Designing an antibody against a halobacterial nucleoside deaminase

The target, a nucleoside deaminase from Halobacteria: MAAPNFDEFDHDAHMRETFELAREATARGDKPFGTVLVRDDTVIMSDSNRESTEDDIRRHPELHLAYRACREYDADERAAMVMYTSTEPCPMCAGGMATAGFGRVAYSVGSDEIAAFTGSEPTVRCAEILDGVSDVVGPLLNEEGRQVHQEYGW

The starting Fv, with its heavy (HC) and light (LC) chains each numbered sequentially: VH: EVQLLESGGGVVQPGGSLRLSCAASGFTFSRRPMNWVRQAPGRGLEWVSAIYASGKKIYYADSVKGRFTISRDNSKNTLYLQMNSLRAEDTAVYYCAKNHLIRDSEIPNSNSFYWGQGTLVTVSS VL: DIVMTQSPLSLPVTPGEPASISCRSSQSLRYSKRHSALDWYLQKPGQSPQLLIYLASNRFSGVPDRFSGSGSGTDFTLKISRVEAEDVGVYYCMQGLETPRTFGQGTRLEIK

Modelled complex:
């Protein structure tokens, strides 16, 4: 079988889905973060931040989908997946994603930009954690992604 | 509520052409793969074609390759099927179908269909 | 192409009795560790098909609990615990694993 051709996936459409998920999260009372997991250019799982409404700091969508993917798919199947996420994964999520072994991770808004929005300290970048495991791509549709955070009003 | 409304069916002679449309509402059309499935009178179901969200990935059943062209206009929320070189065996009700988005915390998304109402195409002399 | 085979093709049932429909695929429909890409649809008279069961065993929203799906790999079953008059129609299984999507021949359920 030929290796997956991630460059042929509809990256913009999948990233825009994460923005919709992020807005659903804020409408629910959670932070504006959305994530999809894609195989064969088809969204197979999705999640949004539920940290506030579930009172669980682990309920970041990236980490939760990494957990679900490990339960549901073998390592070779996970390597054929792309995670699209509205915001660069934090170190907690990137660690879980490194264990899951996704082929590519694409984000819209970098953690440096989030640090600016929130007034927080910058953290280690997810590309450092995922080095040698996942192909990290970003920013993608950065202006659209930033709009979601501006609407939220940190 | 999701709605899929097919139109453009009718009676046509063998070798003729028809263009089917499917007007979509109640979901984000531009983000969903779309399909055509047909059912000959008194017969079972046959998948015909699929087109992915961007319109770049397209698949056809062998029985229609080279004669049918699927397309979409995401700005109008409309799916199309251009049917050329029609044959008697193409007589069927043609259904527009979208892949269901069934979001569940424990179950992966399925490739299941939500179906429109159908439009009848009759190929006869 | 994955060939889907249903049995029986005709199923007359007295109201209140159970019904069972079998579907077999020519190759495994494994979708993930715990799910098979097998759907069941009901086409009521004069209507388009409606989803009943997805990924072999999961009832779609609004489907009565008298409907249940089971099986994995290549062998699948749809059961109706107590058939009602509104259940009349043609039942189709479909594999959702790969293109082309393929259907069983259909099982016509009728009240006798």
């Amino acid at each position: 079988m030929a290796a997956p051709n991630f460059d042929e996936f509809d990256h913009d459409a999948h990233m825009r889905e994460t923005f919709e998920l992020a807005r659903e999260a804020t409408a629910r009372g959670d932070k504006p973060f959305g994530t999809v997991l894609v195989r064969d250019d088809t969204v197979i799982m999705s999640d949004s931040n539920r940290e506030s409404t579930e009172d669980d700091i682990r309920r970041h969508p990236e980490l939760h989908l990494a957990y679900r993917a490990c339960r549901e798919y073998d390592a070779d199947e996970r390597a054929a997946m792309v995670m699209y996420t509205s915001t660069e994964p934090c170190p907690m999520c990137a660690g879980g994603m490194a264990t899951a072994g996704f082929g590519r991770v694409a984000y819209s808004v970098g953690s440096d930009e989030i640090a600016a929005f929130t007034g927080s300290e910058p953290t280690v970048r997810c590309a450092e954690i995922l080095d040698g495991v996942s192909d990290v791509v970003g920013p993608l549709l950065n202006e659209e992604g930033r709009q979601v955070h501006q609407e939220y009003g940190w | 509520e999701v709605q899929l409304l097919e139109s453009g069916g009718g009676v046509v002679q063998p070798g003729g052409s028809l263009r089917l449309s499917c007007a979509a509402s109640g979901f984000t059309f531009s983000r969903r793969p779309m399909n055509w499935v047909r059912q000959a009178p008194g017969r079972g179901l046959e998948w015909v074609s699929a087109i992915y969200a961007s319109g770049k990935k397209i698949y056809y059943a062998d029985s229609v390759k080279g004669r049918f062209t699927i397309s979409r206009d995401n700005s109008k929320n409309t799916l199309y099927l251009q049917m050329n070189s029609l044959r008697a065996e193409d007589t069927a009700v043609y259904y527009c179908a979208k892949n269901h988005l069934i979001r569940d915390s424990e179950i992966p998304n399925s490739n299941s269909f939500y179906w429109g109402q159908g439009t009848l195409v009759t190929v006869s002399s | 192409d994955i060939v889907m085979t249903q049995s029986p093709l005709s199923l007359p049932v007295t109201p209140g009795e159970p019904a069972s429909i079998s579907c077999r695929s020519s190759q495994s429909l494994r979708y993930s560790k715990r799910h098979s890409a097998l759907d069941w649809y009901l086409q009521k008279p004069g209507q388009s098909p409606q989803l009943l069961i997805y990924l072999a065993s999961n009832r779609f929203s609004g489907v009565p609990d008298r409907f249940s799906g089971s099986g994995s790999g290549t062998d699948f079953t749809l059961k109706i615990s107590r058939v009602e008059a509104e259940d009349v129609g043609v039942y189709y299984c479909m594999q959702g694993l790969e293109t082309p999507r393929t259907f069983g021949q259909g099982t016509r359920l009728e009240i006798k």

All structures and binding effects described here were predicted by computation, and none was measured.

Trial 1. HC p.Asn109Ala altered a CDR-H3 residue that lay against the target's strand residue Ile44, their backbones hydrogen bonded. In simulations of the complex, the variant was predicted to bind less favorably than the template, the best design so far. It had no reliable pose. Alanine can make the same backbone bond, so the asparagine side chain probably mattered.

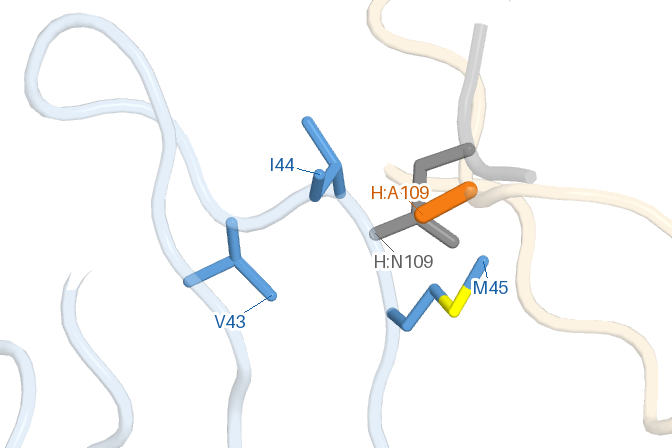
HC p.Asn109Ala beside Val43, Ile44 and Met45, with the old side chain gray, the new one orange and target residues blue. Throughout, dashed lines are the polar contacts of just the one model drawn; only those that persist from model to model count as bonds in the text.

Trial 2. LC p.Tyr31His replaced a CDR-L1 tyrosine whose backbone hydrogen bonded to target Arg39. The substitution was expected to improve binding, and it joined the template. Histidine kept that bond, added hydrogen bonds to Arg39 and Tyr73, and packed against Ile44 and Tyr73. Its smaller ring, with nitrogens able to donate or accept, seemed to suit this partly polar site.

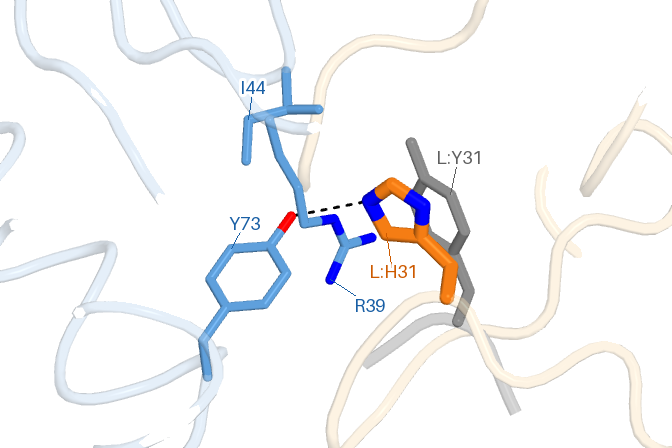
LC p.Tyr31His with target Arg39, Ile44 and Tyr73.

Trial 3. LC p.Arg30Asn removed a CDR-L1 arginine that formed salt bridges with target Asp74 and Glu77. On predicted binding, the template had a large advantage. The variant could not be placed with confidence, likely because a short, neutral amide could not replace a long, positive side chain at this acidic patch.

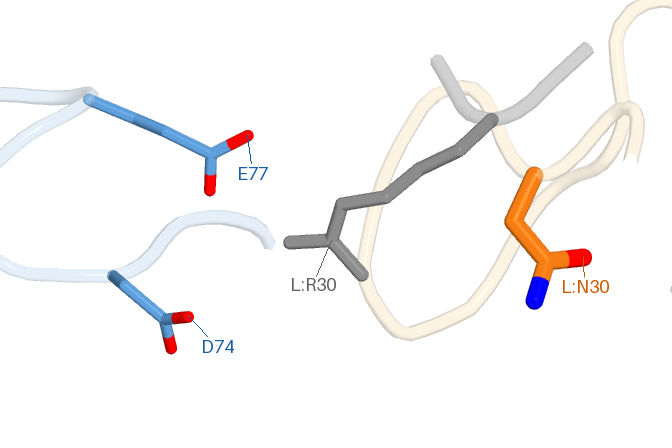
LC p.Arg30Asn with target Asp74 and Glu77.

Trial 4. HC p.Tyr52Lys came with LC p.Arg34Tyr. The CDR-H2 tyrosine only grazed target Asp41 and Thr42, while the CDR-L1 arginine sat near the like-charged target Arg71. In a word, the prediction was "better", and both were carried forward. Lys52 just brushed Asp41, and Tyr34 packed against Glu72. HC Arg103 gained contact with target Leu21, while LC Lys33 lost a hydrogen bond to the backbone of target Cys70. Relief of charge repulsion may have helped, but neither substitution was tested alone.

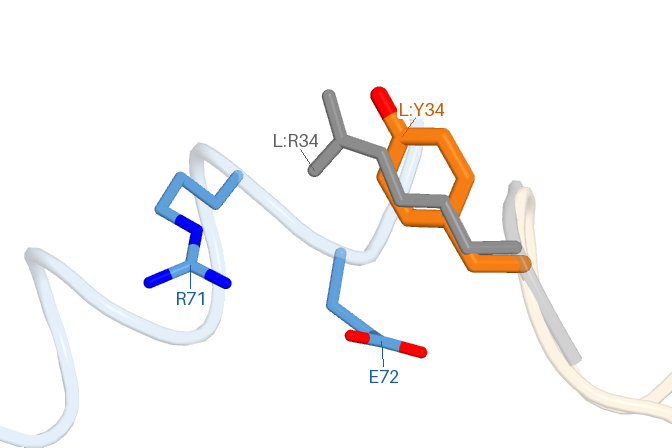
LC p.Arg34Tyr with target Arg71 and Glu72.

Trial 5. LC p.His31Phe was paired with LC p.Ser32Gln. The histidine held target Arg39, Ile44 and Tyr73, while the serine hydrogen bonded to Glu72 and nestled against it and Tyr73. Applied to the template, the pair strongly disfavored binding in the model. No dependable pose emerged. Phenylalanine lacks hydrogen-bonding ring atoms and glutamine needs more room than serine, so either could have been responsible.

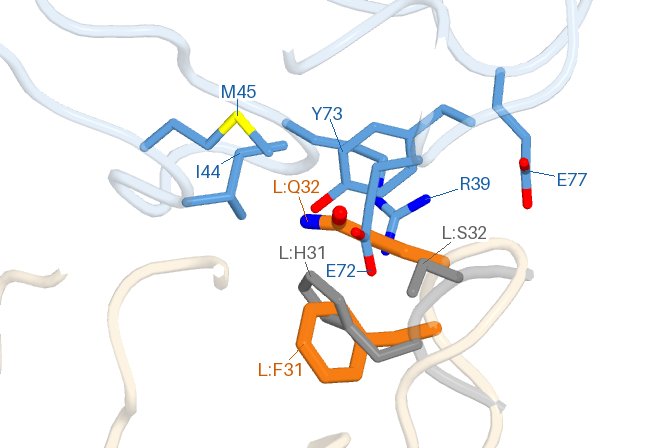
LC p.His31Phe and p.Ser32Gln overlaid on the template's pose, near target Arg39, Ile44, Glu72 and Tyr73.

Trial 6. LC p.Ser32Gly, on its own, took away the side chain that touched target Glu72 and Tyr73. The simulated variant was predicted to bind far less favorably than the template. Glycine made only glancing contact with Glu72, Tyr73 and Glu77. Although LC Tyr34 gained a backbone hydrogen bond to Glu72, LC Arg30 lost its salt bridges and LC His31 lost its backbone bond to Arg39. The serine apparently steadied much of the loop.

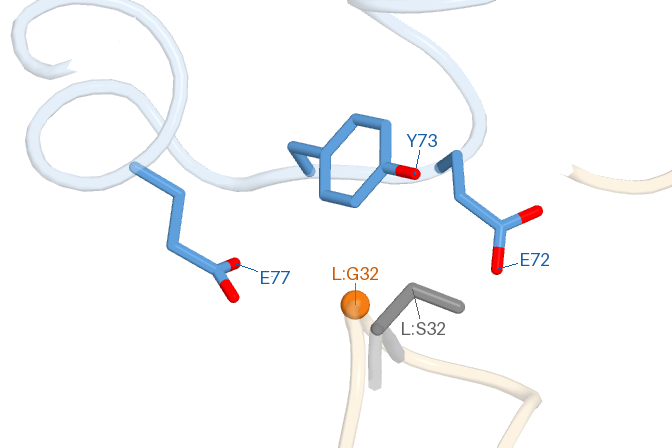
LC p.Ser32Gly with target Glu72, Tyr73 and Glu77.

Trial 7. LC p.Lys33Tyr changed a CDR-L1 lysine that lay along target Glu72, Tyr73 and Asp74, sharing a backbone hydrogen bond with Glu72. It was expected to weaken binding greatly. The model could not settle on a pose. A flexible, positive chain plausibly fitted this acidic stretch better than a rigid, neutral ring.

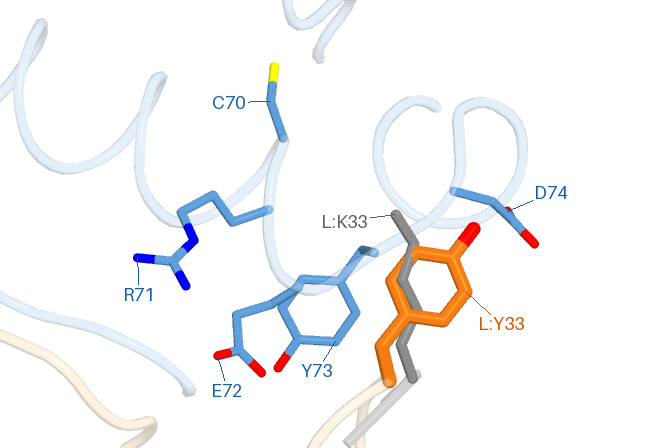
LC p.Lys33Tyr beside the target stretch from Cys70 to Asp74.

Trial 8. HC p.Pro108His replaced a CDR-H3 proline that rested on target Glu72. The computed binding comparison went to the template by a wide margin. The variant's placement was uncertain. Proline restricts the backbone and may have shaped the loop for its neighbors' hydrogen bonds, though histidine could also simply have been too bulky.

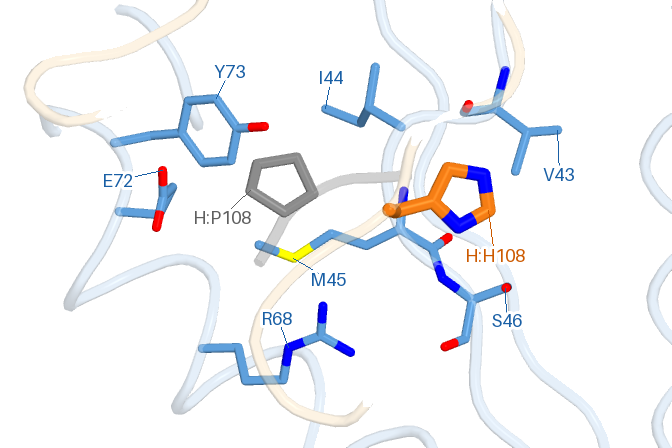
HC p.Pro108His overlaid on the template's pose, near target Ile44, Arg68 and Glu72.

Trial 9. HC p.Asn109Ser returned to the asparagine bonded to the backbone of target Ile44, which in this template also packed on Ile44 and Met45 and hydrogen bonded to Ser46. The short verdict on predicted binding was "much worse". As with alanine, no trustworthy pose appeared. A small polar group was evidently insufficient, suggesting that the site needed the amide's reach and shape.

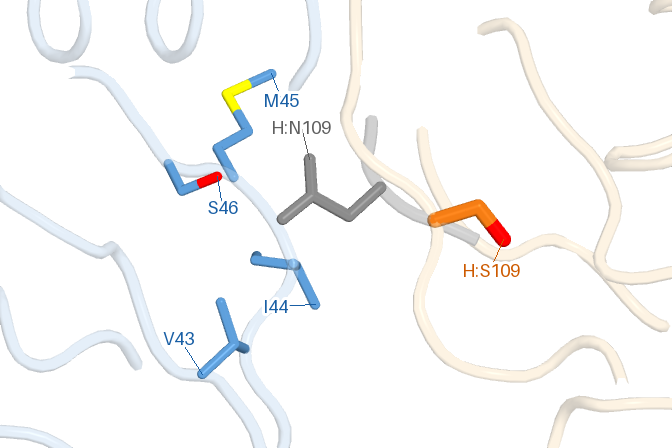
HC p.Asn109Ser overlaid on the template's pose, along target Val43 to Ser46.

Trial 10. LC p.Ser32Met put a long, nonpolar side chain where serine hydrogen bonded to target Glu72 and touched Tyr73. In the model, this heavily disfavored binding and left no convincing pose. Taken with the glycine result, it pointed to a snug site that wanted a small hydrogen bond donor.

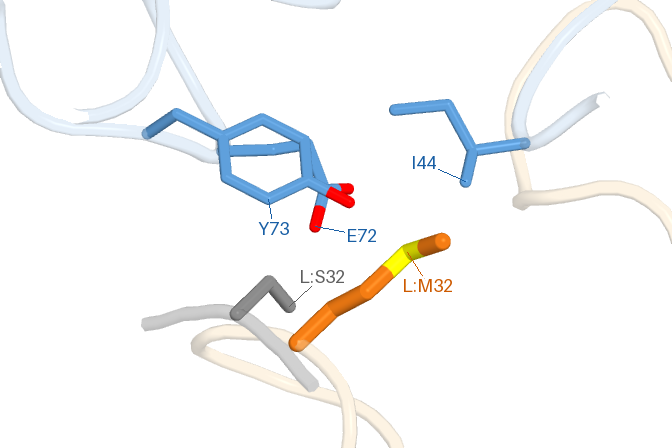
LC p.Ser32Met with target Ile44, Glu72 and Tyr73.

Trial 11. HC p.Arg31Val replaced a CDR-H1 arginine that had formed a salt bridge with target Glu20 at the start but now only skimmed it and Arg16. In simulations, the variant was predicted to bind far more favorably, and it became the template. Valine packed against Arg16, while HC Thr28 gained a hydrogen bond to Glu20 and HC Lys52 gained one to the backbone of Asp41. A compact, neutral residue probably let the loop settle onto this helix without bringing a positive charge near Arg16.

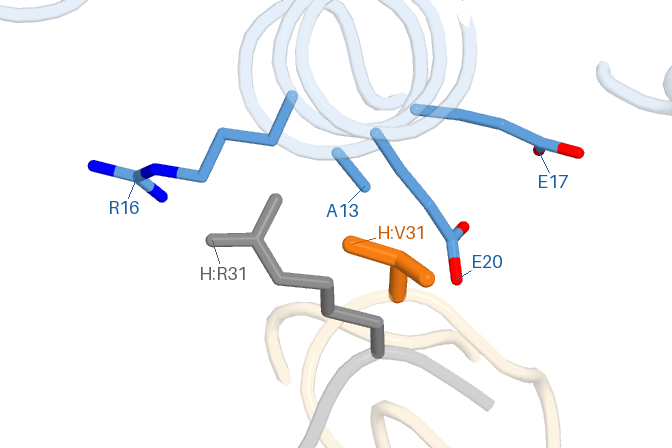
HC p.Arg31Val with target Ala13, Arg16, Glu17 and Glu20.

Trial 12. HC p.Arg103Tyr exchanged a CDR-H3 arginine that packed on target Leu21 and formed salt bridges with Glu17, Glu20 and Glu24. It was expected to leave binding about as it was, so the template stayed. Tyrosine instead packed on Ser46 and hydrogen bonded to Asp47, and HC Pro108 gained contact with Met45. These new contacts may have offset the lost salt bridges.

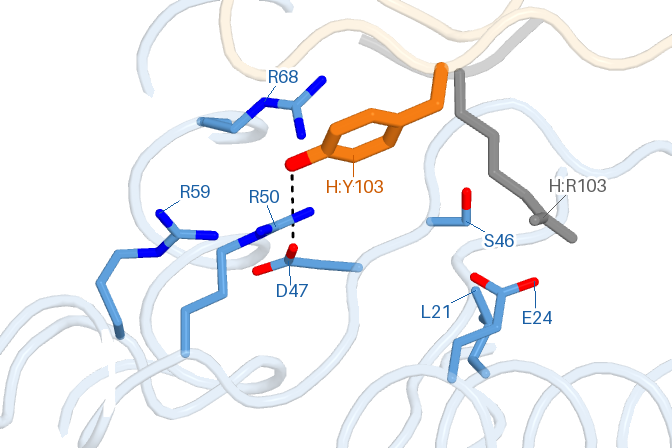
HC p.Arg103Tyr with target Leu21, Glu24, Ser46 and Asp47.

Trial 13. HC p.Ser105Leu accompanied LC p.Tyr34Asp. The CDR-H3 serine's backbone hydrogen bonded to target Arg68, and the tyrosine packed against Glu72. For modelled binding, the advantage lay with the template. Leucine kept the backbone bond and added contact with Arg50, whereas aspartate put a negative charge beside Glu72. That repulsion was the likelier cause, though the pairing left it unproven.

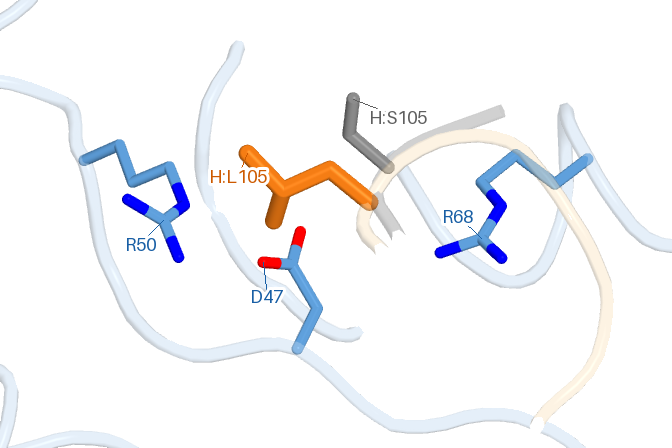
HC p.Ser105Leu with target Asp47, Arg50 and Arg68.

Trial 14. HC p.Arg103Tyr, again removing the salt bridges to target Glu17, Glu20 and Glu24, was combined with LC p.Phe60Ala, at a CDR-L2 position without lasting target contact. Summed up in a word, the predicted effect was "neutral", and neither was kept. Tyr103 again packed on Ser46, and Ala60 made no steady contact. The result resembled that of the tyrosine alone, suggesting that Phe60 contributed little.

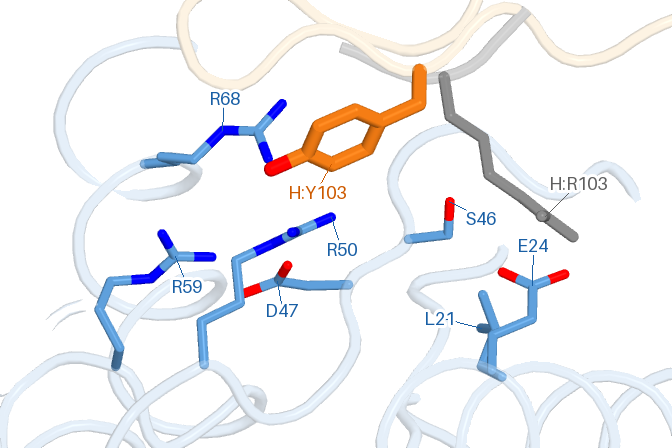
HC p.Arg103Tyr with target Leu21, Glu24 and Ser46.

Trial 15. HC p.Ser105Thr added a methyl group to the residue whose backbone bonded to target Arg68. The substitution was roughly binding-neutral in the model, and serine stayed. Threonine kept the bond, as leucine had, consistent with a contact that depended little on the side chain.

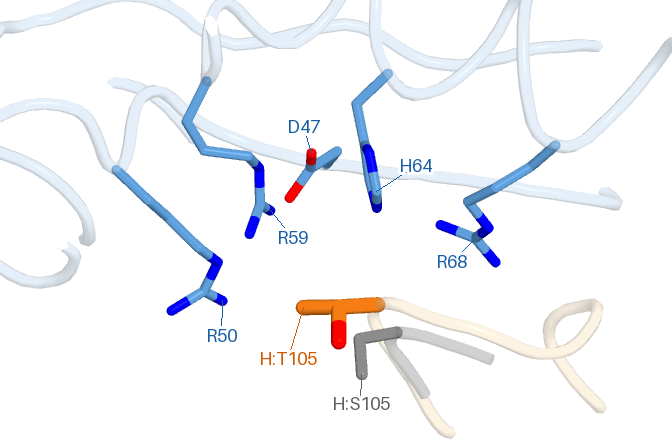
HC p.Ser105Thr with target Arg50, His64 and Arg68.

The best design was the template from trial 11, carrying HC p.Arg31Val, HC p.Tyr52Lys, LC p.Tyr31His and LC p.Arg34Tyr. It had a confidently modelled interface and was predicted to bind far better than the starting Fv.

Its sequence: VH: EVQLLESGGGVVQPGGSLRLSCAASGFTFSVRPMNWVRQAPGRGLEWVSAIKASGKKIYYADSVKGRFTISRDNSKNTLYLQMNSLRAEDTAVYYCAKNHLIRDSEIPNSNSFYWGQGTLVTVSS VL: DIVMTQSPLSLPVTPGEPASISCRSSQSLRHSKYHSALDWYLQKPGQSPQLLIYLASNRFSGVPDRFSGSGSGTDFTLKISRVEAEDVGVYYCMQGLETPRTFGQGTRLEIK

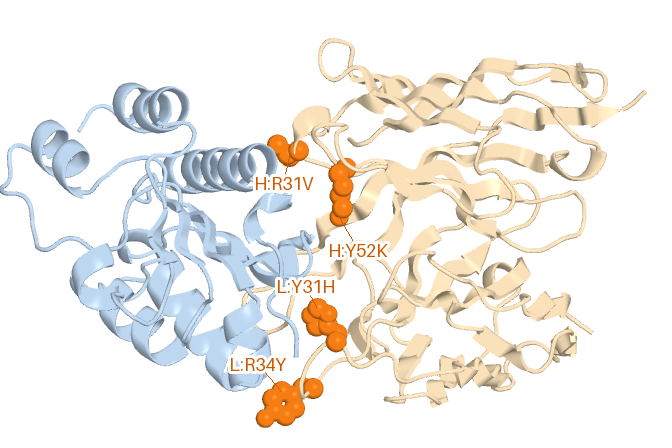
The final complex, with the target pale blue, the binder pale orange and side chains that differ from the start as orange spheres.

The predictions favored a closely fitted CDR-L1 against the target's acidic stretch from Glu72 to Glu77: positive side chains at LC 30 and 33, a hydrogen-bonding histidine at LC 31 and a small serine at LC 32. With less certainty, they favored a neutral ring at LC 34, between opposite target charges.

In CDR-H3, they favored HC Pro108 and Asn109 against target Glu72 and the Ile44 strand. HC 103 accepted arginine or tyrosine, and HC 105, which held target Arg68 through its backbone, accepted serine or threonine. Facing target Arg16, compact valine was preferred to arginine at HC 31.

The changes to avoid, by these predictions, were neutralizing LC 30 or 33, stripping or enlarging LC Ser32, replacing HC Pro108, shortening HC Asn109 and, probably, placing a like charge beside target Arg16, Arg71 or Glu72.